# Single-residue variants of a minibinder against a bacterial HU family DNA-binding protein

Target, a bacterial HU family DNA-binding protein: MDRTTSWERRGRPFPVDGRGCREAGALGADIPSLRPERQTTMNKQELIDSVADGAELTKADAGRAVDAVVSTISDALRAGEKVAITGFGSFEVRERAARTGRNPQTGATMQVPASKAPAFKAGKGLKDAVR

Starting design, a 77-residue minibinder: SSERDVRVGAMLAQILLDLARSVKSKRLKRRLLRVLRRIANASKSPRVKRIFRRAARIVRRMVERTPVGPDDADDDQ

Predicted complex (target, then binder):
Amino acid sequence: MDRTTSWERRGRPFPVDGRGCREAGALGADIPSLRPERQTTMNKQELIDSVADGAELTKADAGRAVDAVVSTISDALRAGEKVAITGFGSFEVRERAARTGRNPQTGATMQVPASKAPAFKAGKGLKDAVR
Amino acid sequence: SSERDVRVGAMLAQILLDLARSVKSKRLKRRLLRVLRRIANASKSPRVKRIFRRAARIVRRMVERTPVGPDDADDDQ
């Protein structure tokens, strides 16, 4: 009954809408994009949006929380500390000792300096979630 | 619904709390405390406010028990 428009339904082009219940052939009426569609990779903003939605936070507050997690882990690793998150995993810096190698192009010996790299070790809860 | 939202908020607060326990620096614990307080103050949900205020109280005690470092010029609120 309702016709938002006494204007267009009957002889008119498309029965109307309005408030639709019968938008056959049309996509859903609104597409509020809570997160962009991607099949392989979620970026930082999409992660923040998911946290905000799931925790009933504003996007600004969710961003602050995500930024604090990332920066705190980075700062702790820079200081040589390990970081453990229960049920998720742990972060640490792995070191490789300096060693002597051979230049494959000249055959001469060369020194390979020590190096450090951040590493993550998944905990059981995360491993079970992806099984 | 609100039950799911409380659970997700509790998980986030627990992550921040675990970070505060894991780091040794008083400065990093204070950073996490400031975030917990900001979220608690800004949240519109009373349940989320309570979760984050409780976590902030726990982290504040950690800060108080952590030895003062060279760069410890902060406040007690």

The site comprised a helical face of the target, running from G54 to A76 with a loop at E56 and L57, and an adjoining stretch of strand and loop from E81 to T86. The binder engaged it through its first two helices and the loop between them. All structures and outcomes here were computed with a structural model, and none was verified by measurement.

Each variant carried one change and was compared with the incumbent, the best design up to that point. Every change refers to a binder residue.

## V35M

Binder V35, in helix 2, rested against target A65 and A68. Against the target, V35M made for a worse predicted binder, and the starting design was retained. The variant could not be placed reliably, so its contacts were unknown. A compact valine may have suited the close approach to these alanines better than a long, flexible methionine.

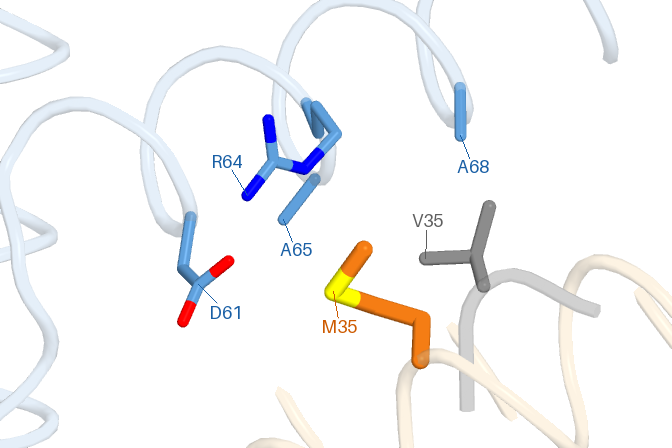
V35M near target D61, R64, A65 and A68, with the old side chain in gray, the new one in orange and target residues in blue. Throughout, dashed lines are the polar contacts of just the one model drawn; the discussion ignores those that don't recur across predictions.

## R31L

Binder R31, in helix 2, hydrogen-bonded to the side chain and backbone of target S71 and formed a salt bridge with target D75. The predicted consequence of R31L for complex formation was a large loss, and the change was discarded. No dependable binding arrangement emerged. Leucine could not make those polar contacts, and its branched shape may also have fitted poorly where a long, flexible side chain had been.

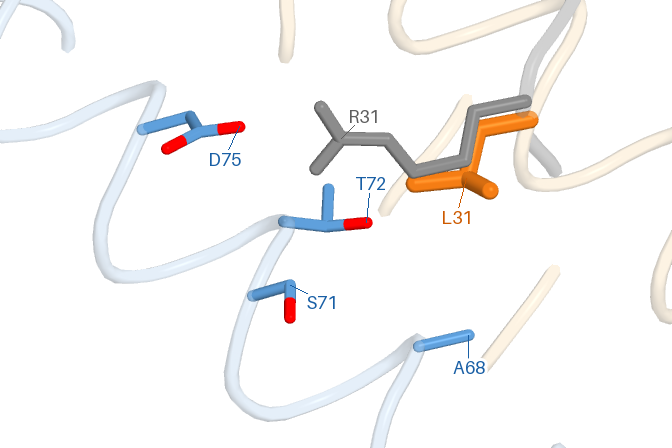
R31L with target A68, S71, T72 and D75.

## K24Y

Binder K24, in the loop between the helices, lay against target E81 and hydrogen-bonded to it through its own backbone. The complex bearing K24Y was predicted to be looser than that of the incumbent, which stayed in place. The variant's position on the target was uncertain. Tyrosine could in principle keep a backbone bond, so the cause may have been its bulk or the loss of a positive charge beside the glutamate.

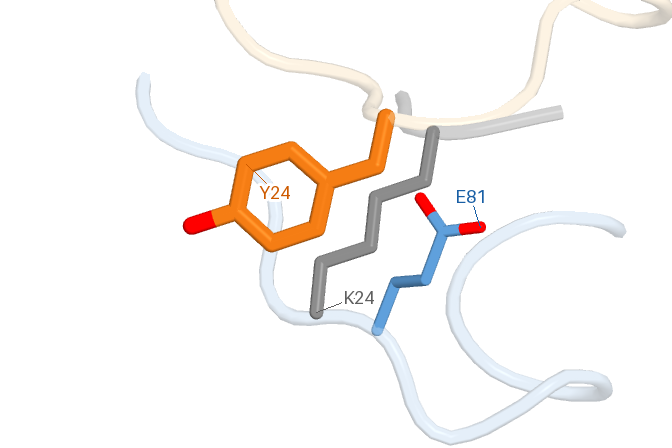
K24Y beside target E81.

## R31G

This change removed the binder side chain that reached target S71 and D75. R31G made for a worse binder in the prediction and was not kept. The model gave no trustworthy complex to inspect. Glycine offered nothing in place of the arginine's contacts and tends to destabilize helices, either of which could have contributed.

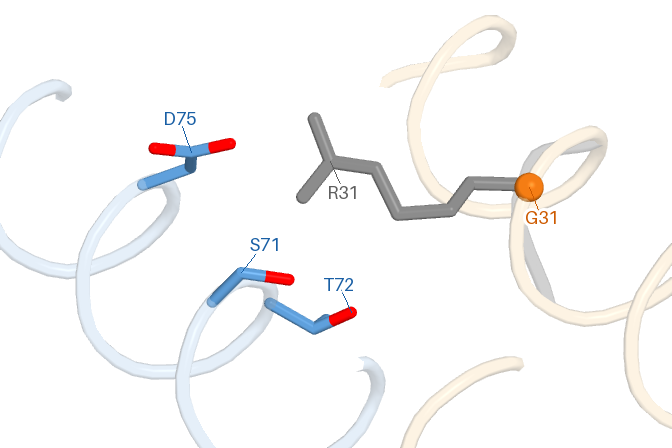
R31G with target S71, T72 and D75.

## D5A

Binder D5, early in helix 1, sat against target E56, bringing like charges close together. For D5A, the computed effect on complex formation was a large gain, and the variant became the incumbent.

Alanine still touched target E56, while binder L32 lost its packing against target T72. The likeliest explanation was relief of charge repulsion, perhaps aided by alanine's preference for helices. The gain required no new bond across the interface.

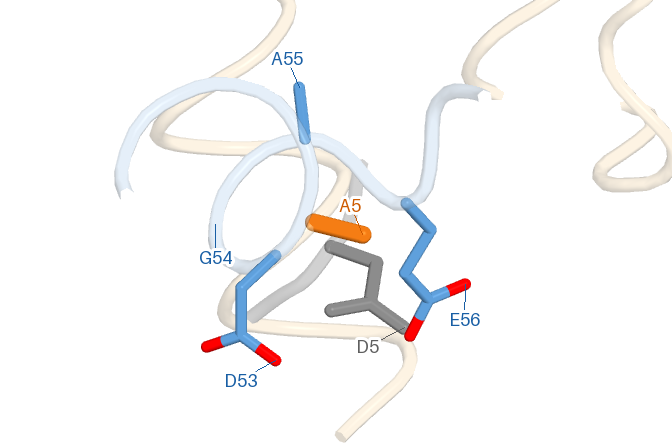
D5A with target D53, G54, A55 and E56.

## A42V

Binder A42, in helix 2, only grazed target D61. The complex bearing A42V was predicted to be tighter than the incumbent's, and the change was carried forward with D5A.

Valine's contact with target D61 was just as marginal. Elsewhere, binder L32 regained its packing against target T72, and binder R38 stopped packing against target R64. Helix 2 may have settled a little differently, but the contacts did not clearly explain the gain.

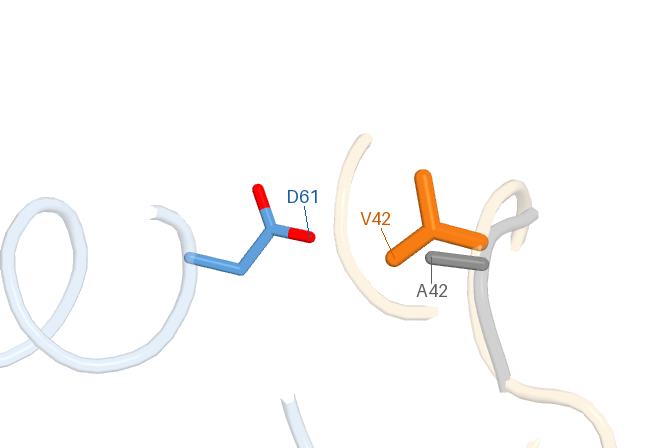
A42V beside target D61.

## L16Y

Binder L16, in helix 1, made only glancing contact with target V69. Against the target, L16Y made for a better predicted binder, and D5A+L16Y+A42V became the incumbent.

Tyrosine packed against target A65 and V69 and hydrogen-bonded to the backbone of A65. Its ring probably covered a nonpolar patch that leucine had hardly reached, although this variant alone could not separate the ring's contribution from the hydroxyl's.

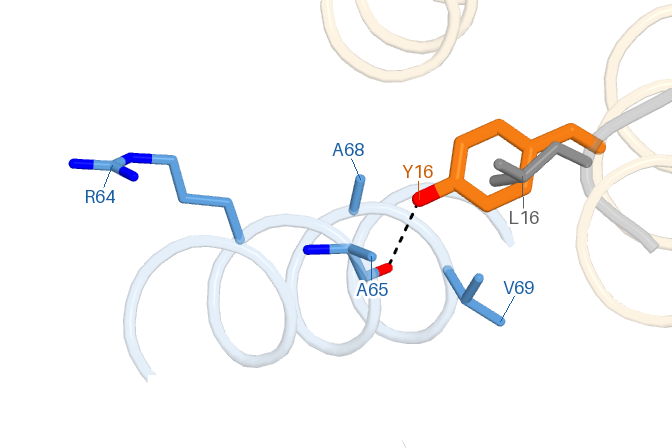
L16Y with target R64, A65, A68 and V69.

## Y16I

Isoleucine replaced the binder tyrosine that now lay across target A65 and V69. The modelled consequence of Y16I for binding was a loss, so tyrosine stayed.

Isoleucine scarcely reached target V69 and lost both the packing and the hydrogen bond at A65. New contacts of binder L19 with target I85 and binder L28 with target T72 did not compensate. As with the original leucine, hydrophobic character seemed insufficient without the reach of a ring.

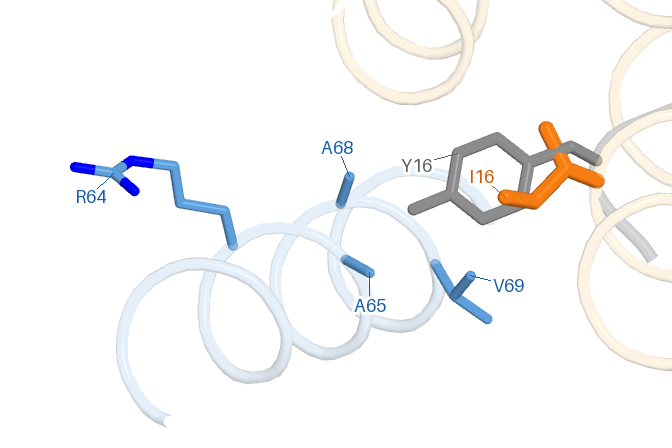
Y16I with target R64, A65, A68 and V69.

## L19K

Binder L19, in helix 1, nestled against target V69 and I73. With L19K, the complex was predicted to be far looser than the incumbent's, and the change was dropped. The variant had no reliable placement on the target. Lysine would have brought a charge among nonpolar side chains, and the cost of stripping away its water probably disrupted this part of the interface.

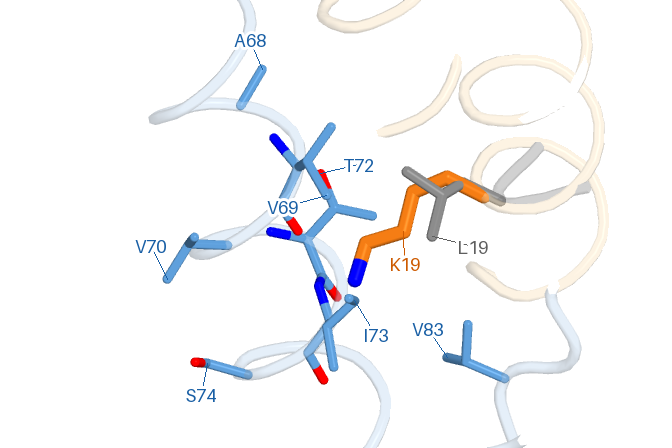
L19K, with the variant laid onto the earlier design's pose, among target residues including V69, T72, I73 and V83.

## Y16F

This change removed the hydroxyl through which binder Y16 bonded to the backbone of target A65. Y16F made for an essentially unchanged binder in the prediction, and the incumbent kept tyrosine.

Phenylalanine packed against target A65, A68 and V69 without a hydrogen bond. Taken with the leucine and isoleucine results, this suggested that aromatic packing supplied most of the benefit at position 16 and that the hydroxyl was dispensable.

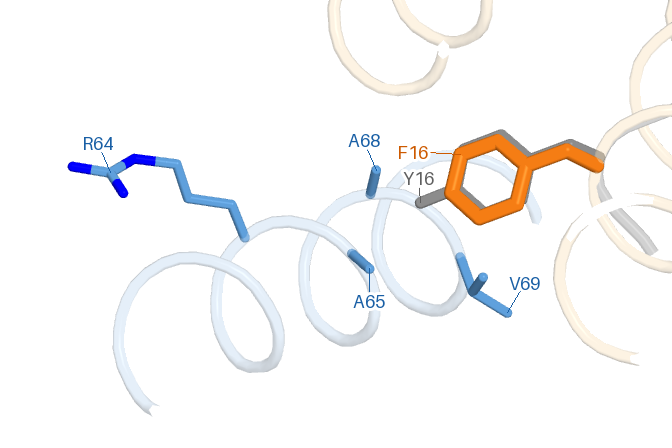
Y16F with target R64, A65, A68 and V69.

## V8T

Binder V8, in helix 1, lay over target G54 and A55. V8T made no appreciable difference to predicted complex formation and was not adopted. Threonine, similar in shape to valine, preserved the packing and added a hydrogen bond to the backbone of target G54. That bond may have done little more than repay the cost of taking a hydroxyl out of water.

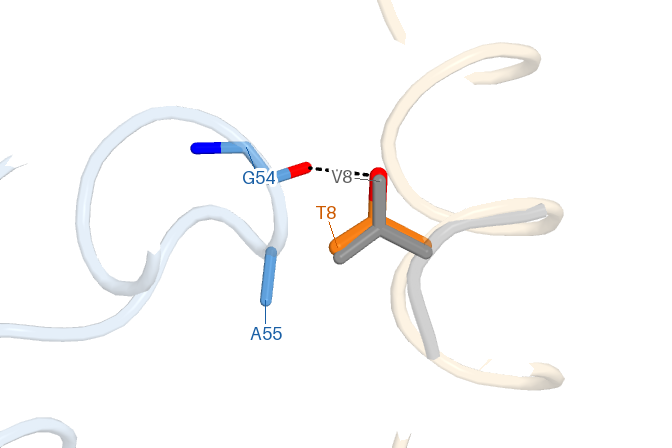
V8T with target G54 and A55.

## V8Y

The same binder valine over target G54 and A55 was next exchanged for a much larger residue. The complex bearing V8Y was predicted to be about as tight as the incumbent's, and valine remained. Tyrosine kept the existing contacts and extended to target V51. The position appeared to have room for varied side chains while giving little reward for extra contact.

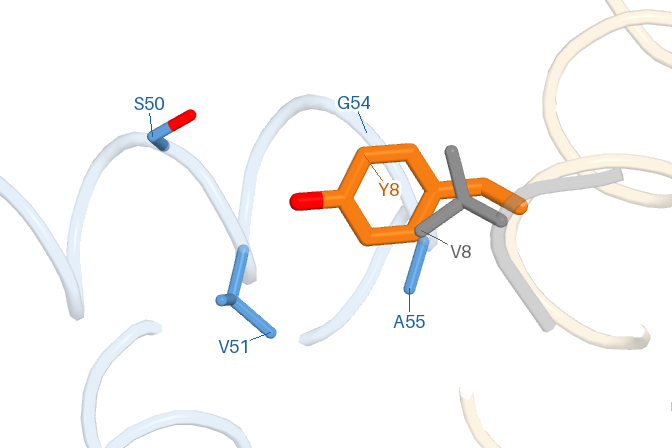
V8Y with target S50, V51, G54 and A55.

## L32I

Binder L32, in helix 2, leaned on target T72. Against the target, L32I made for a worse predicted binder and was set aside.

Isoleucine only brushed target T72, although binder V42 now packed against target D61. Leucine and isoleucine are isomers, so shape was the probable cause: branching nearer the backbone may have drawn bulk away from the threonine and suited the helix less well.

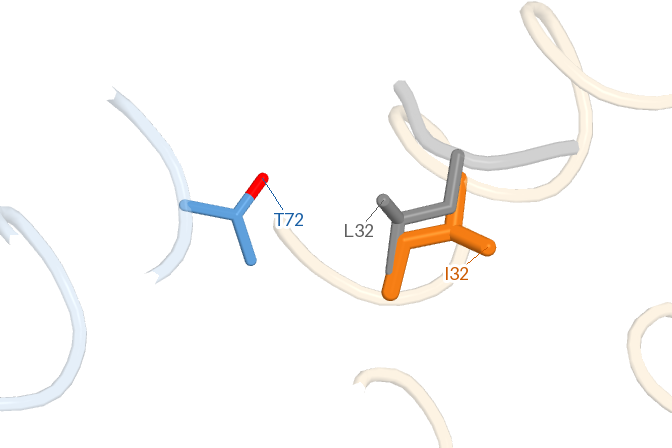
L32I beside target T72.

## L28Q

Binder L28, near the start of helix 2, was in contact with target D75. The computed effect of L28Q on complex formation was negligible, and the incumbent stood.

Glutamine lay at the edge of contact with target T72 and D75. Binder D18 gained packing against target T86, whereas binder L19 lost its packing against target I73 and binder K24 its backbone bond to target E81. These shifts may have offset one another, or each may have mattered little.

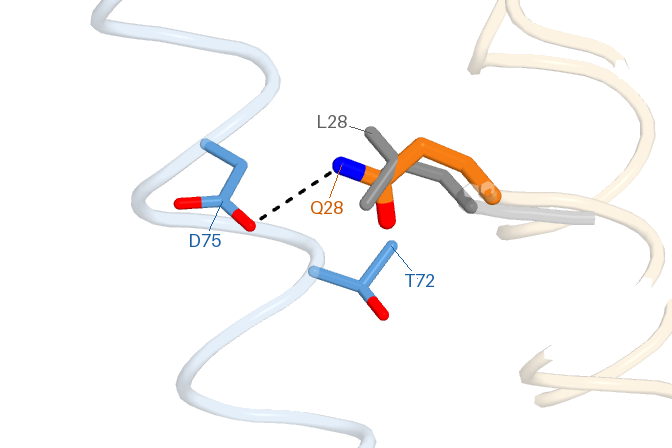
L28Q with target T72 and D75.

## R31M

In the incumbent, binder R31 lay along target A68, hydrogen-bonded to target S71 and paired with target D75. The complex bearing R31M was predicted to be much like the incumbent's in strength, and arginine was retained.

Methionine kept only the packing against target A68, so the polar contacts appeared dispensable in this design. A long, unbranched side chain, which arginine and methionine have and leucine and glycine lack, may have mattered more than charge. However, R31L and R31G were made in the starting design, which may have been less tolerant of change.

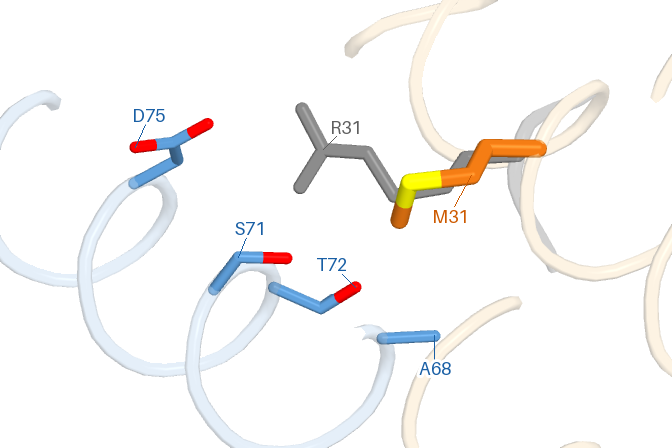
R31M with target A68, S71, T72 and D75.

## S22W

Binder S22, late in helix 1, touched target V83 and hydrogen-bonded to the backbone of target A84. S22W made for a binder of about the same predicted strength and was not carried forward. Tryptophan lost the hydrogen bond but spread across target K82, V83 and A84. Broader packing plausibly balanced the missing polar contact.

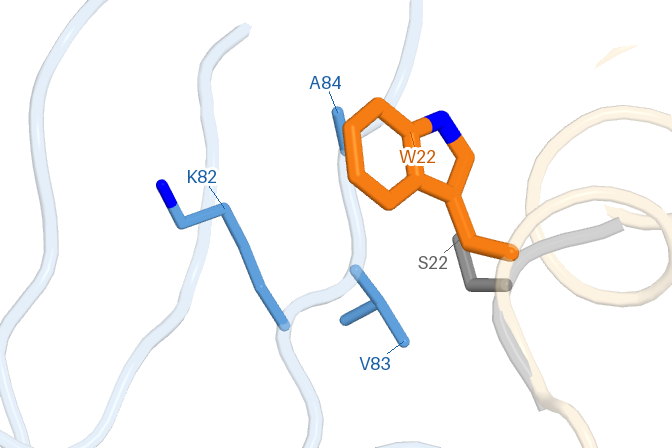
S22W with target K82, V83 and A84.

## D18F

Binder D18, in helix 1, sat against target I85 and hydrogen-bonded to both the backbone and side chain of target T86. The predicted consequence of D18F for complex formation was a large loss, and aspartate stayed.

Phenylalanine packed against target I85 and T86 but could form no such bonds. Binder L19 gained contact with target I85, while binder S22 lost its packing against target V83. The ring probably covered polar groups on the threonine without satisfying them, a cost that added packing did not recover.

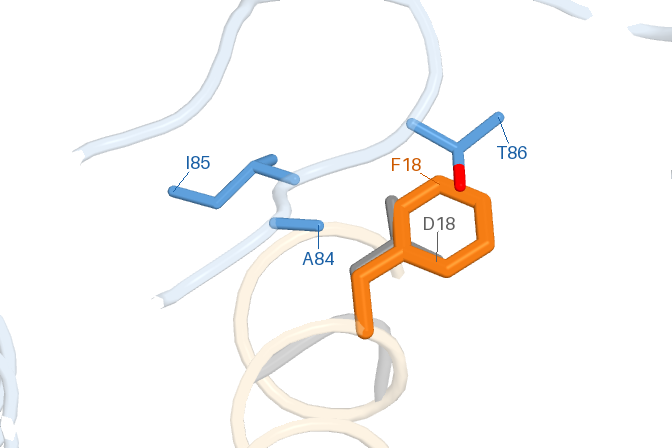
D18F, with the old binder laid onto the new pose, beside target A84, I85 and T86.

## D5A+L16Y+A42V

The best design overall carried D5A+L16Y+A42V. It was predicted to bind far better than the starting design, and its interface was modelled with confidence.

Final sequence: SSERAVRVGAMLAQIYLDLARSVKSKRLKRRLLRVLRRIANVSKSPRVKRIFRRAARIVRRMVERTPVGPDDADDDQ

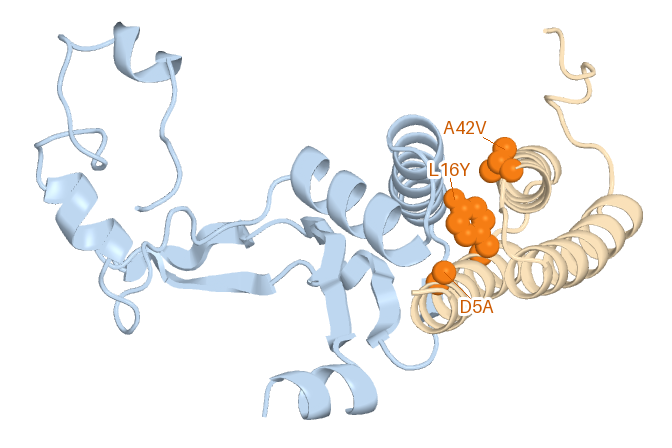
The whole final complex, with the target in pale blue, the binder in pale orange and the side chains of D5A+L16Y+A42V as orange spheres.

## What the predictions favored against this target

On binder helix 1, the predictions favored an aromatic ring at position 16 over target A65 and V69, a nonpolar leucine at 19 against target V69 and I73, and a hydrogen-bonding aspartate at 18 facing target T86. Beside target E56, they preferred a small, neutral residue at position 5 to an acidic one.

In the binder's loop and helix 2, they favored lysine over tyrosine at 24, a long, flexible arginine or methionine at 31, leucine at 32 against target T72, and a compact valine at 35 against target A65. Valine was preferred to alanine at 42, for reasons that remained unclear. Binder positions 8, 22 and 28 tolerated the changes tried, without benefit.

The largest predicted penalties, and so the main things to avoid in the binder, were a negative charge at 5, a charge in the nonpolar patch at 19, a nonpolar ring in place of the hydrogen bonds at 18 and, in the starting design, leucine at 31. The predictions also disfavored branched aliphatic residues at 16, glycine at 31, isoleucine at 32 and methionine at 35.